User: A phenylalanine lies on a strand of my target, a GreA/GreB family elongation factor from Verrucomicrobium, with an 81-residue minibinder modelled against it.

Target: MKSSPLFAISQSDLHTLRTFLEHDDAFNPLDARERGLLVDRLREAKVVDDESKDGLSVAGLQTLVQVEDLSTSPPDRFDFTLVLPHEANFEDDQISILSPLGAAVFGRAAGTQVAMDSPTGTRRLQLLAVFKKAAIH

Starting binder: SILDRKFDKIEEDVFEILKVLIGDPNVEIDEDIVLNMKKNLFKKYGVKPTQQNNRRWTKIFSEIYEEGMKEKAEREAAEAQ

What surrounds that residue?

Advisor: The target's Phe131 belongs to a patch of strands that includes Leu64, Gln66 and Arg77, faced by the binder's second and third helices. All structures and outcomes here come from computation rather than measurement. Each variant is compared with the reference, the best design so far.

User: In the binder, loop residue Asp30 grazes the target's Phe131, Lys132 and Ala134, Val34 packs against Leu64 and Phe131, and Ser62 hydrogen-bonds to Arg77. What about Asp30Glu, Val34Thr and Ser62Pro together?

Advisor: The modelled interface deteriorates sharply, leaving no reliable pose. Proline may disrupt the third helix, and threonine brings a hydroxyl to a greasy contact, but their effects cannot be separated.

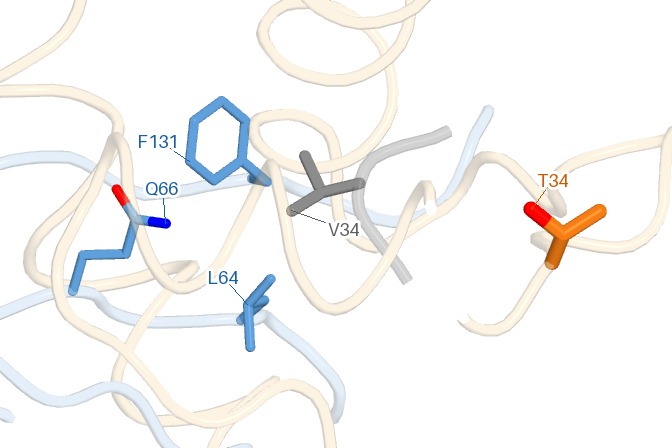
Val34Thr overlaid on the earlier pose near Leu64, Gln66 and Phe131, with the old side chain gray, the new one orange and target residues blue. Throughout, dashed lines are the polar contacts of just the one model drawn; a bond that most other predictions lack is treated as absent in the text.

User: The binder's Tyr65, in the third helix, rests on Phe131. What does Tyr65Ala do?

Advisor: The modelled interface deteriorates. Alanine makes no lasting target contact, probably because a methyl group cannot reach as far as the ring.

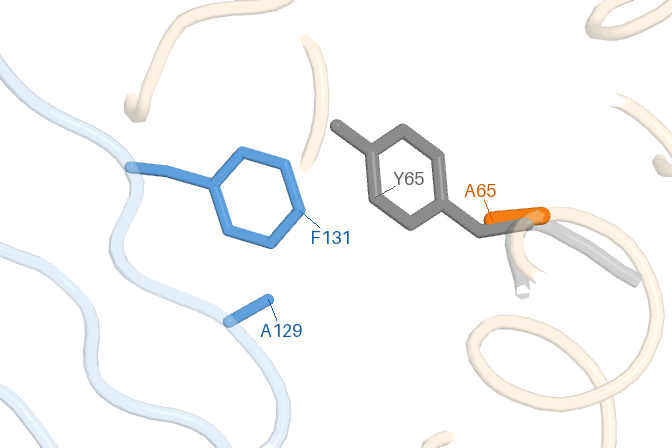
Tyr65Ala beside the target's Ala129 and Phe131.

User: And Glu31Tyr, in the binder's second helix? The glutamate touches Leu64 and Phe131, forms a salt bridge with Lys133 and shares a backbone hydrogen bond with Lys132.

Advisor: This improves the modelled interface and becomes the reference. Tyrosine keeps the backbone bond, packs against Gln62, Thr63, Leu64, Thr81 and Lys133, and hydrogen-bonds to Thr81. The broader coverage seems to outweigh losing the salt bridge and the Phe131 contact.

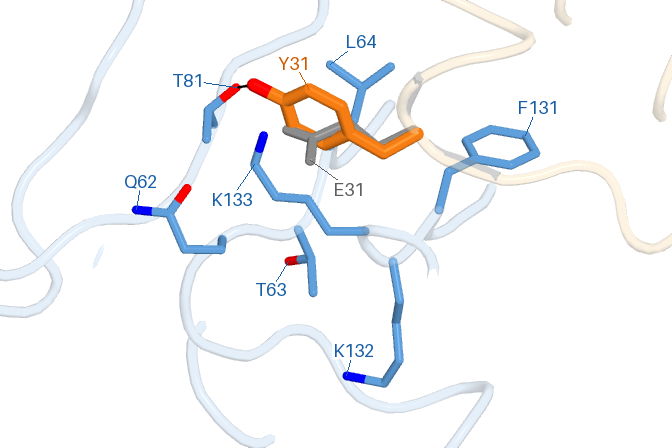
Glu31Tyr among the target's Gln62, Leu64, Thr81 and Lys133.

User: On the binder's third helix, Phe61 lies against Gln66 and Phe131, Glu63 brushes Arg77, and Glu66 forms a salt bridge with it. How do Phe61Asn, Glu63Gln and Glu66Arg fare?

Advisor: Together they cause a large deterioration in the modelled interface. Asn61 hydrogen-bonds to Gln66 but leaves Phe131, Gln63 still brushes Arg77, and Arg66 has no steady partner. Lost aromatic packing and a positive charge near Arg77 could both contribute.

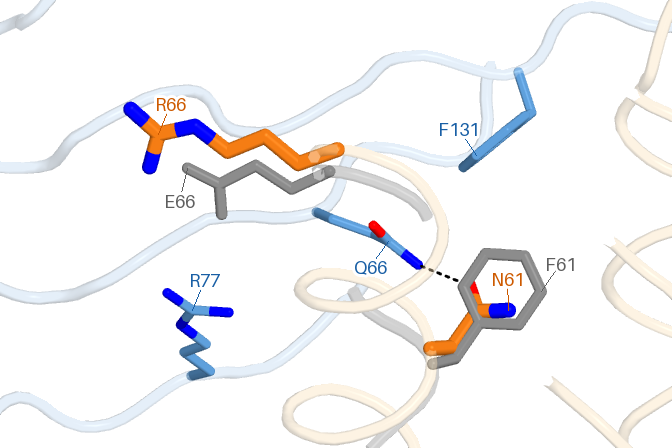
Phe61Asn and Glu66Arg with the target's Gln66, Arg77 and Phe131.

User: In the reference, Tyr65 touches both Ala129 and Phe131. What about Tyr65Phe?

Advisor: The modelled interface holds about level, so tyrosine stays. Phenylalanine retains only the Phe131 contact, suggesting that the ring matters more than the hydroxyl.

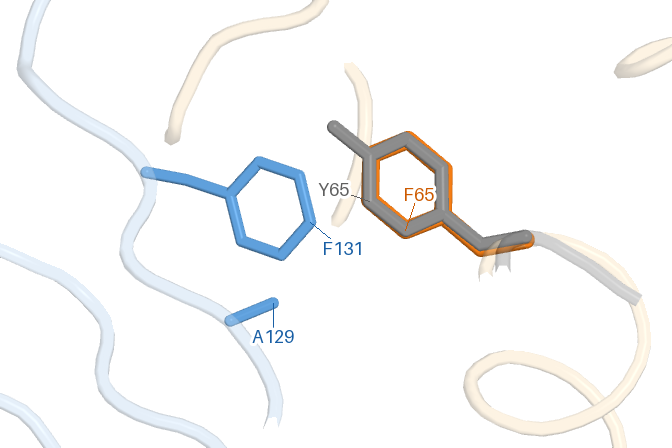
Tyr65Phe beside the target's Ala129 and Phe131.

User: Earlier in that helix, Arg55 packs against Asp76 and Phe78, forming a salt bridge with the aspartate. Thr58 touches Arg77 and Phe78 and hydrogen-bonds to Asp79. What follows from Arg55Tyr with Thr58Leu?

Advisor: The modelled interface deteriorates severely, and the binder's placement becomes uncertain. Leucine cannot make threonine's side-chain hydrogen bond, and tyrosine may fit poorly, so either could be responsible.

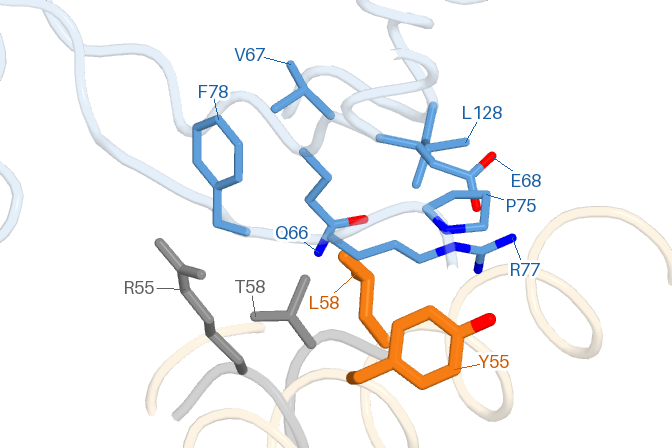
Arg55Tyr and Thr58Leu near the target's Gln66, Arg77 and Phe78.

User: What if Tyr65Gln replaces the ring lying on Ala129 and Phe131?

Advisor: That makes the modelled interface deteriorate. Glutamine still reaches Phe131, but the binder loses Tyr31's hydrogen bond to Thr81 and Phe61's packing on Gln66. A flexible, polar side chain may brace the helix less well than a ring.

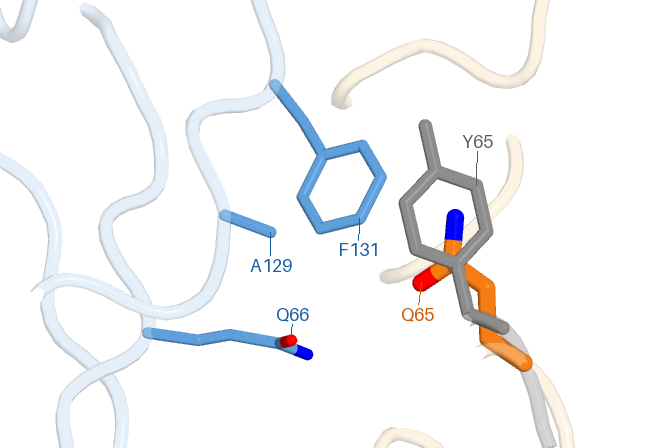
Tyr65Gln with the target's Gln66, Ala129 and Phe131.

User: In the binder's loop, Ile29 packs against Phe131, while Asp30 skims Phe131, Lys132 and Ala134. What about Ile29Gln plus Asp30Asn?

Advisor: With this pair the modelled interface deteriorates. Both residues keep the same partners, so the contacts leave the result unexplained.

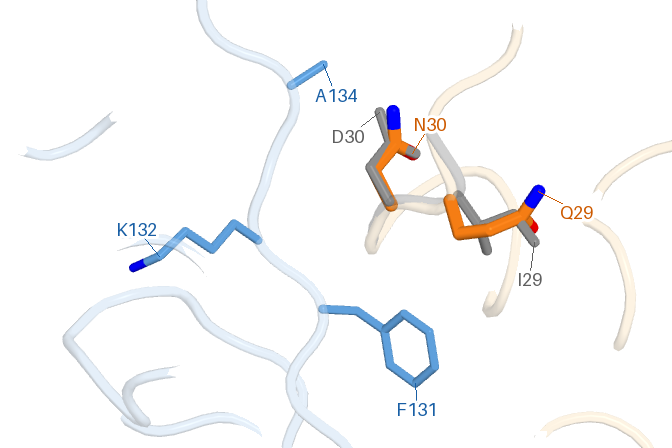
Ile29Gln and Asp30Asn near the target's Phe131, Lys132 and Ala134.

User: The binder's Val34 sits against Leu64 and Phe131. How does Val34Trp compare?

Advisor: The modelled interface deteriorates greatly. Tryptophan touches Leu64 and Asp79 but not Phe131, while Tyr31 gains Phe131 and loses its packing on Gln62, Thr63 and Thr81. The large ring probably displaces its neighbor.

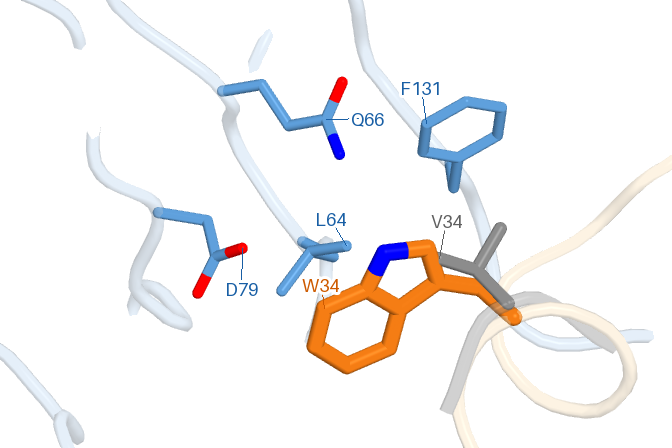
Val34Trp among the target's Leu64, Gln66, Asp79 and Phe131.

User: Consider Phe61Trp, Ser62Ala and Tyr65Leu. Phe61 contacts Gln66 and Phe131, Ser62 hydrogen-bonds to Arg77, and Tyr65 covers Ala129 and Phe131.

Advisor: A steep deterioration of the modelled interface follows, with no dependable pose. Added bulk at 61, a missing hydroxyl at 62 and a missing ring at 65 are all plausible causes.

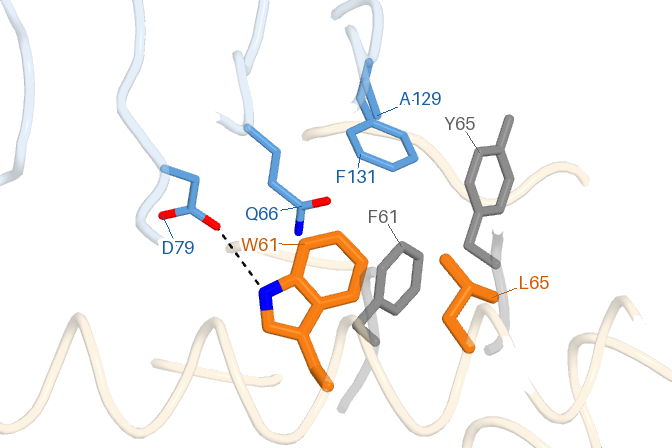
Phe61Trp and Tyr65Leu near the target's Gln66, Ala129 and Phe131.

User: What about Tyr31Lys with Gln52Glu? Tyr31 spans Gln62, Thr63, Leu64, Thr81 and Lys133, hydrogen-bonding to Thr81 and the Lys132 backbone. Gln52, in the third helix, has no steady contact.

Advisor: The modelled interface improves, and both mutations enter the reference. Lys31 hydrogen-bonds to Gln62's side chain and backbone, packs against Leu64 and Phe131, and keeps the Lys132 bond. Lysine's greasy stem and polar tip seem to suit this spot. Glu52 makes no contact, though its share is not isolated.

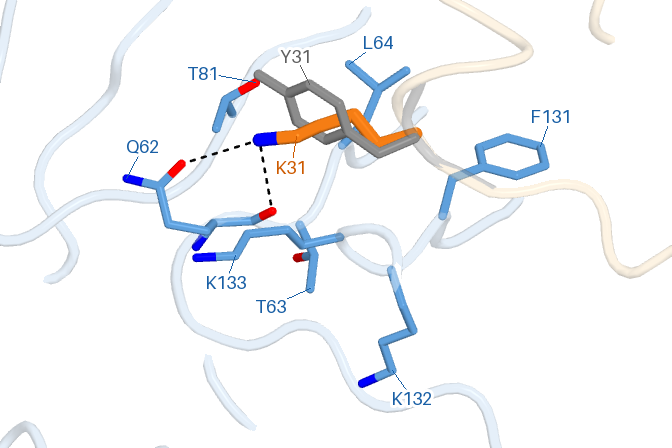
Tyr31Lys among the target's Gln62, Leu64, Thr81 and Phe131.

User: Neither Ile33 nor Asn40, in the binder's second helix, steadily touches the target. What happens with Ile33Thr and Asn40Asp?

Advisor: The modelled interface deteriorates drastically, and no trustworthy pose emerges. Target contacts cannot explain this, but Ile33 might support the binder's own fold.

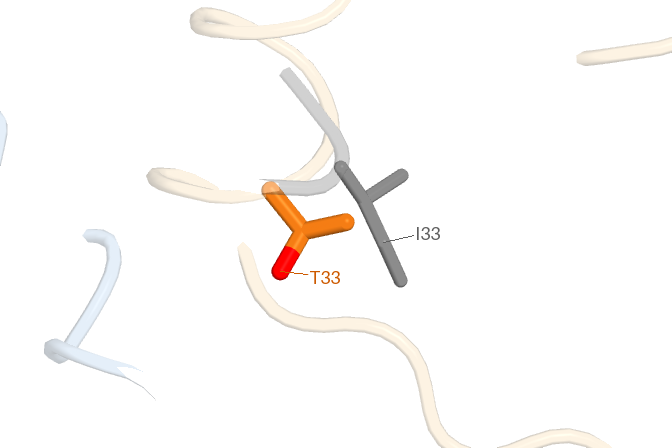
Ile33Thr overlaid on the earlier pose, with no target residue close enough to draw.

User: And Phe15Tyr, in the binder's first helix, where there is no steady target contact?

Advisor: There is little change in the modelled interface, and the reference stands. The tyrosine also stays clear of the target.

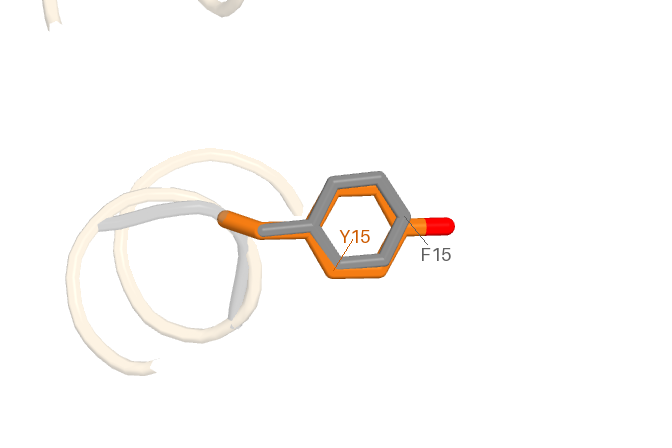
Phe15Tyr, with no target residue close enough to draw.

User: What do Asn40Asp, Arg55Met and Ala73Glu do together? Of these binder residues, only Arg55 engages the target, packing on Asp76 and Phe78 with a salt bridge to Asp76.

Advisor: They improve the modelled interface, and all three are carried forward. Met55 packs against Asp76 alone, while Asp40 and Glu73 make no steady contact. The salt bridge appears dispensable, but the contacts neither explain the gain nor single out a mutation. Asp40's presence here makes Ile33Thr the likelier cause of the earlier loss.

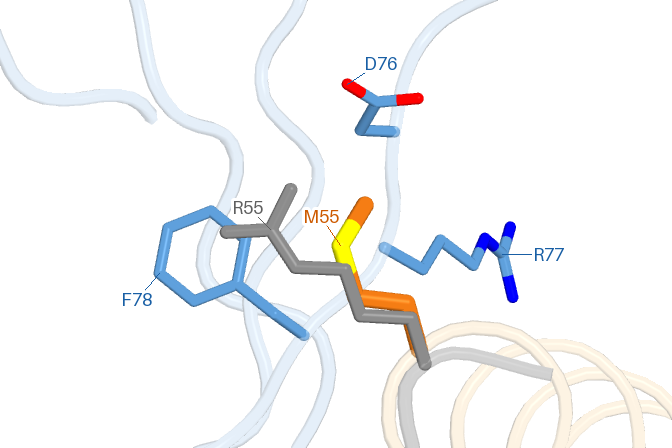
Arg55Met beside the target's Asp76, Arg77 and Phe78.

User: The binder's Glu63 only grazes Arg77. What about Glu63Ala?

Advisor: The modelled interface is essentially unchanged, so glutamate stays. Alanine grazes Arg77 too, suggesting that the charge contributes little.

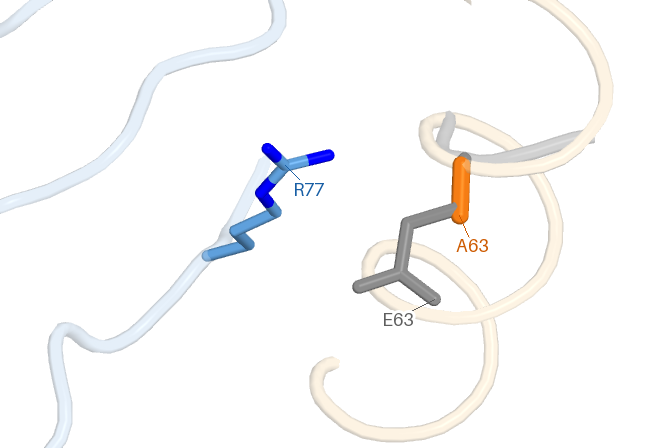
Glu63Ala near the target's Arg77.

User: Lys31 now hydrogen-bonds to Gln62 and the Lys132 backbone, and packs against Gln62, Leu64, Phe131 and Lys133. What does Lys31Glu do?

Advisor: The modelled interface deteriorates substantially. Glutamate keeps the backbone bond and most of the packing, and hydrogen-bonds to Thr81, but loses Gln62. Both tyrosine and lysine reach Gln62, which may be their advantage.

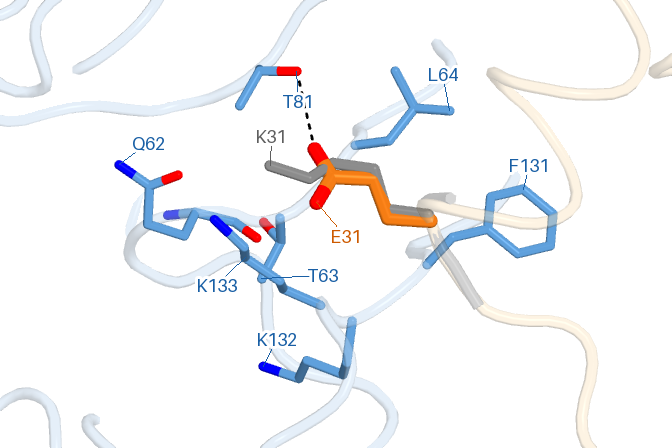
Lys31Glu among the target's Gln62, Leu64, Thr81 and Lys133.

User: In the reference, the binder's Asp30 rests against Ala134. How about Asp30Tyr?

Advisor: This mutation alone makes the modelled interface deteriorate sharply, with no credible pose. Aspartate may help start the second helix, or tyrosine may crowd the target's loop. The small original contact settles neither idea.

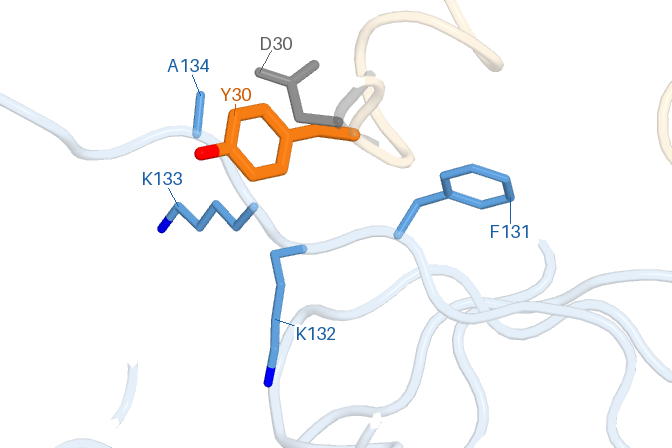
Asp30Tyr overlaid on the earlier pose near the target's Phe131, Lys132, Lys133 and Ala134.

User: And Glu63Tyr with Tyr65Gly, where Glu63 brushes Arg77 and Tyr65 packs against Phe131?

Advisor: The deterioration of the modelled interface is large, and the pose is unresolved. Glycine removes the ring and may loosen the helix, although Tyr63 could also contribute.

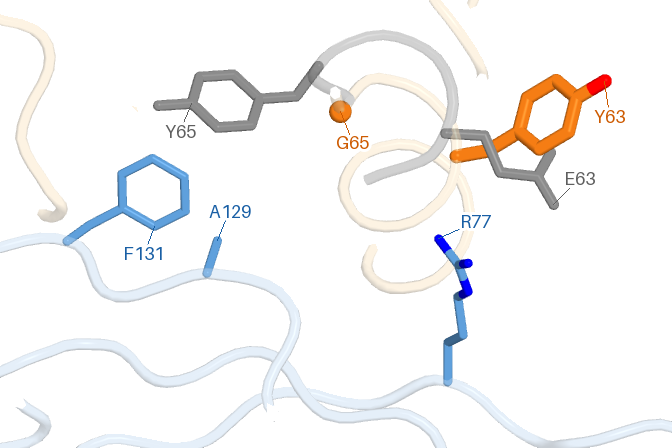
Glu63Tyr and Tyr65Gly overlaid on the earlier pose near the target's Arg77, Ala129 and Phe131.

User: Which design comes out best overall?

Advisor: The one carrying Glu31Lys, Asn40Asp, Gln52Glu, Arg55Met and Ala73Glu. Its modelled interface is much improved over the start and is confidently predicted.

Its sequence: SILDRKFDKIEEDVFEILKVLIGDPNVEIDKDIVLNMKKDLFKKYGVKPTQENNMRWTKIFSEIYEEGMKEKEEREAAEAQ

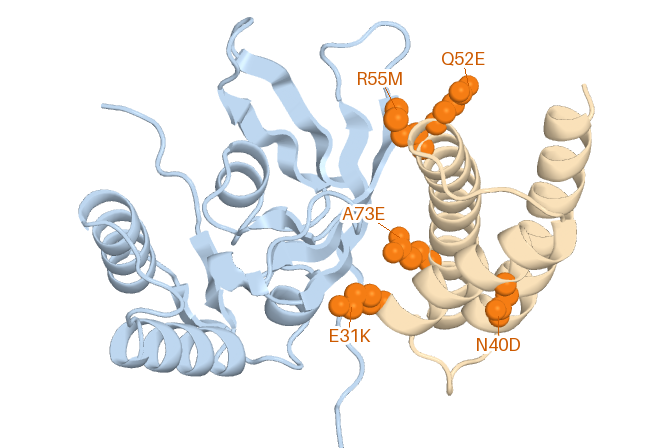
The final complex, with the target pale blue, the binder pale orange and side chains that differ from the start as orange spheres.

User: What does this target want from a binder?

Advisor: The predictions favor hydrophobic cover for the target's Leu64 and Phe131, supplied by the binder's Ile29, a compact Val34, Leu35, Phe61 and either tyrosine or phenylalanine at 65. At binder position 31 they favor a long side chain that reaches Gln62, with lysine in the best design, and a backbone bond to Lys132.

Along the polar edge, the favored design keeps Thr58 bonded to the target's Asp79, and Ser62 and Glu66 paired with Arg77, though these were only mutated in combinations. Methionine is accepted at 55, and alanine at 63.

The predictions argue against glutamate at 31, tryptophan at 34, tyrosine in place of Asp30 and losing the ring at 65. Less certainly, they also discourage proline or glycine in the third helix and polar replacements for Ile29, Ile33 or Phe61.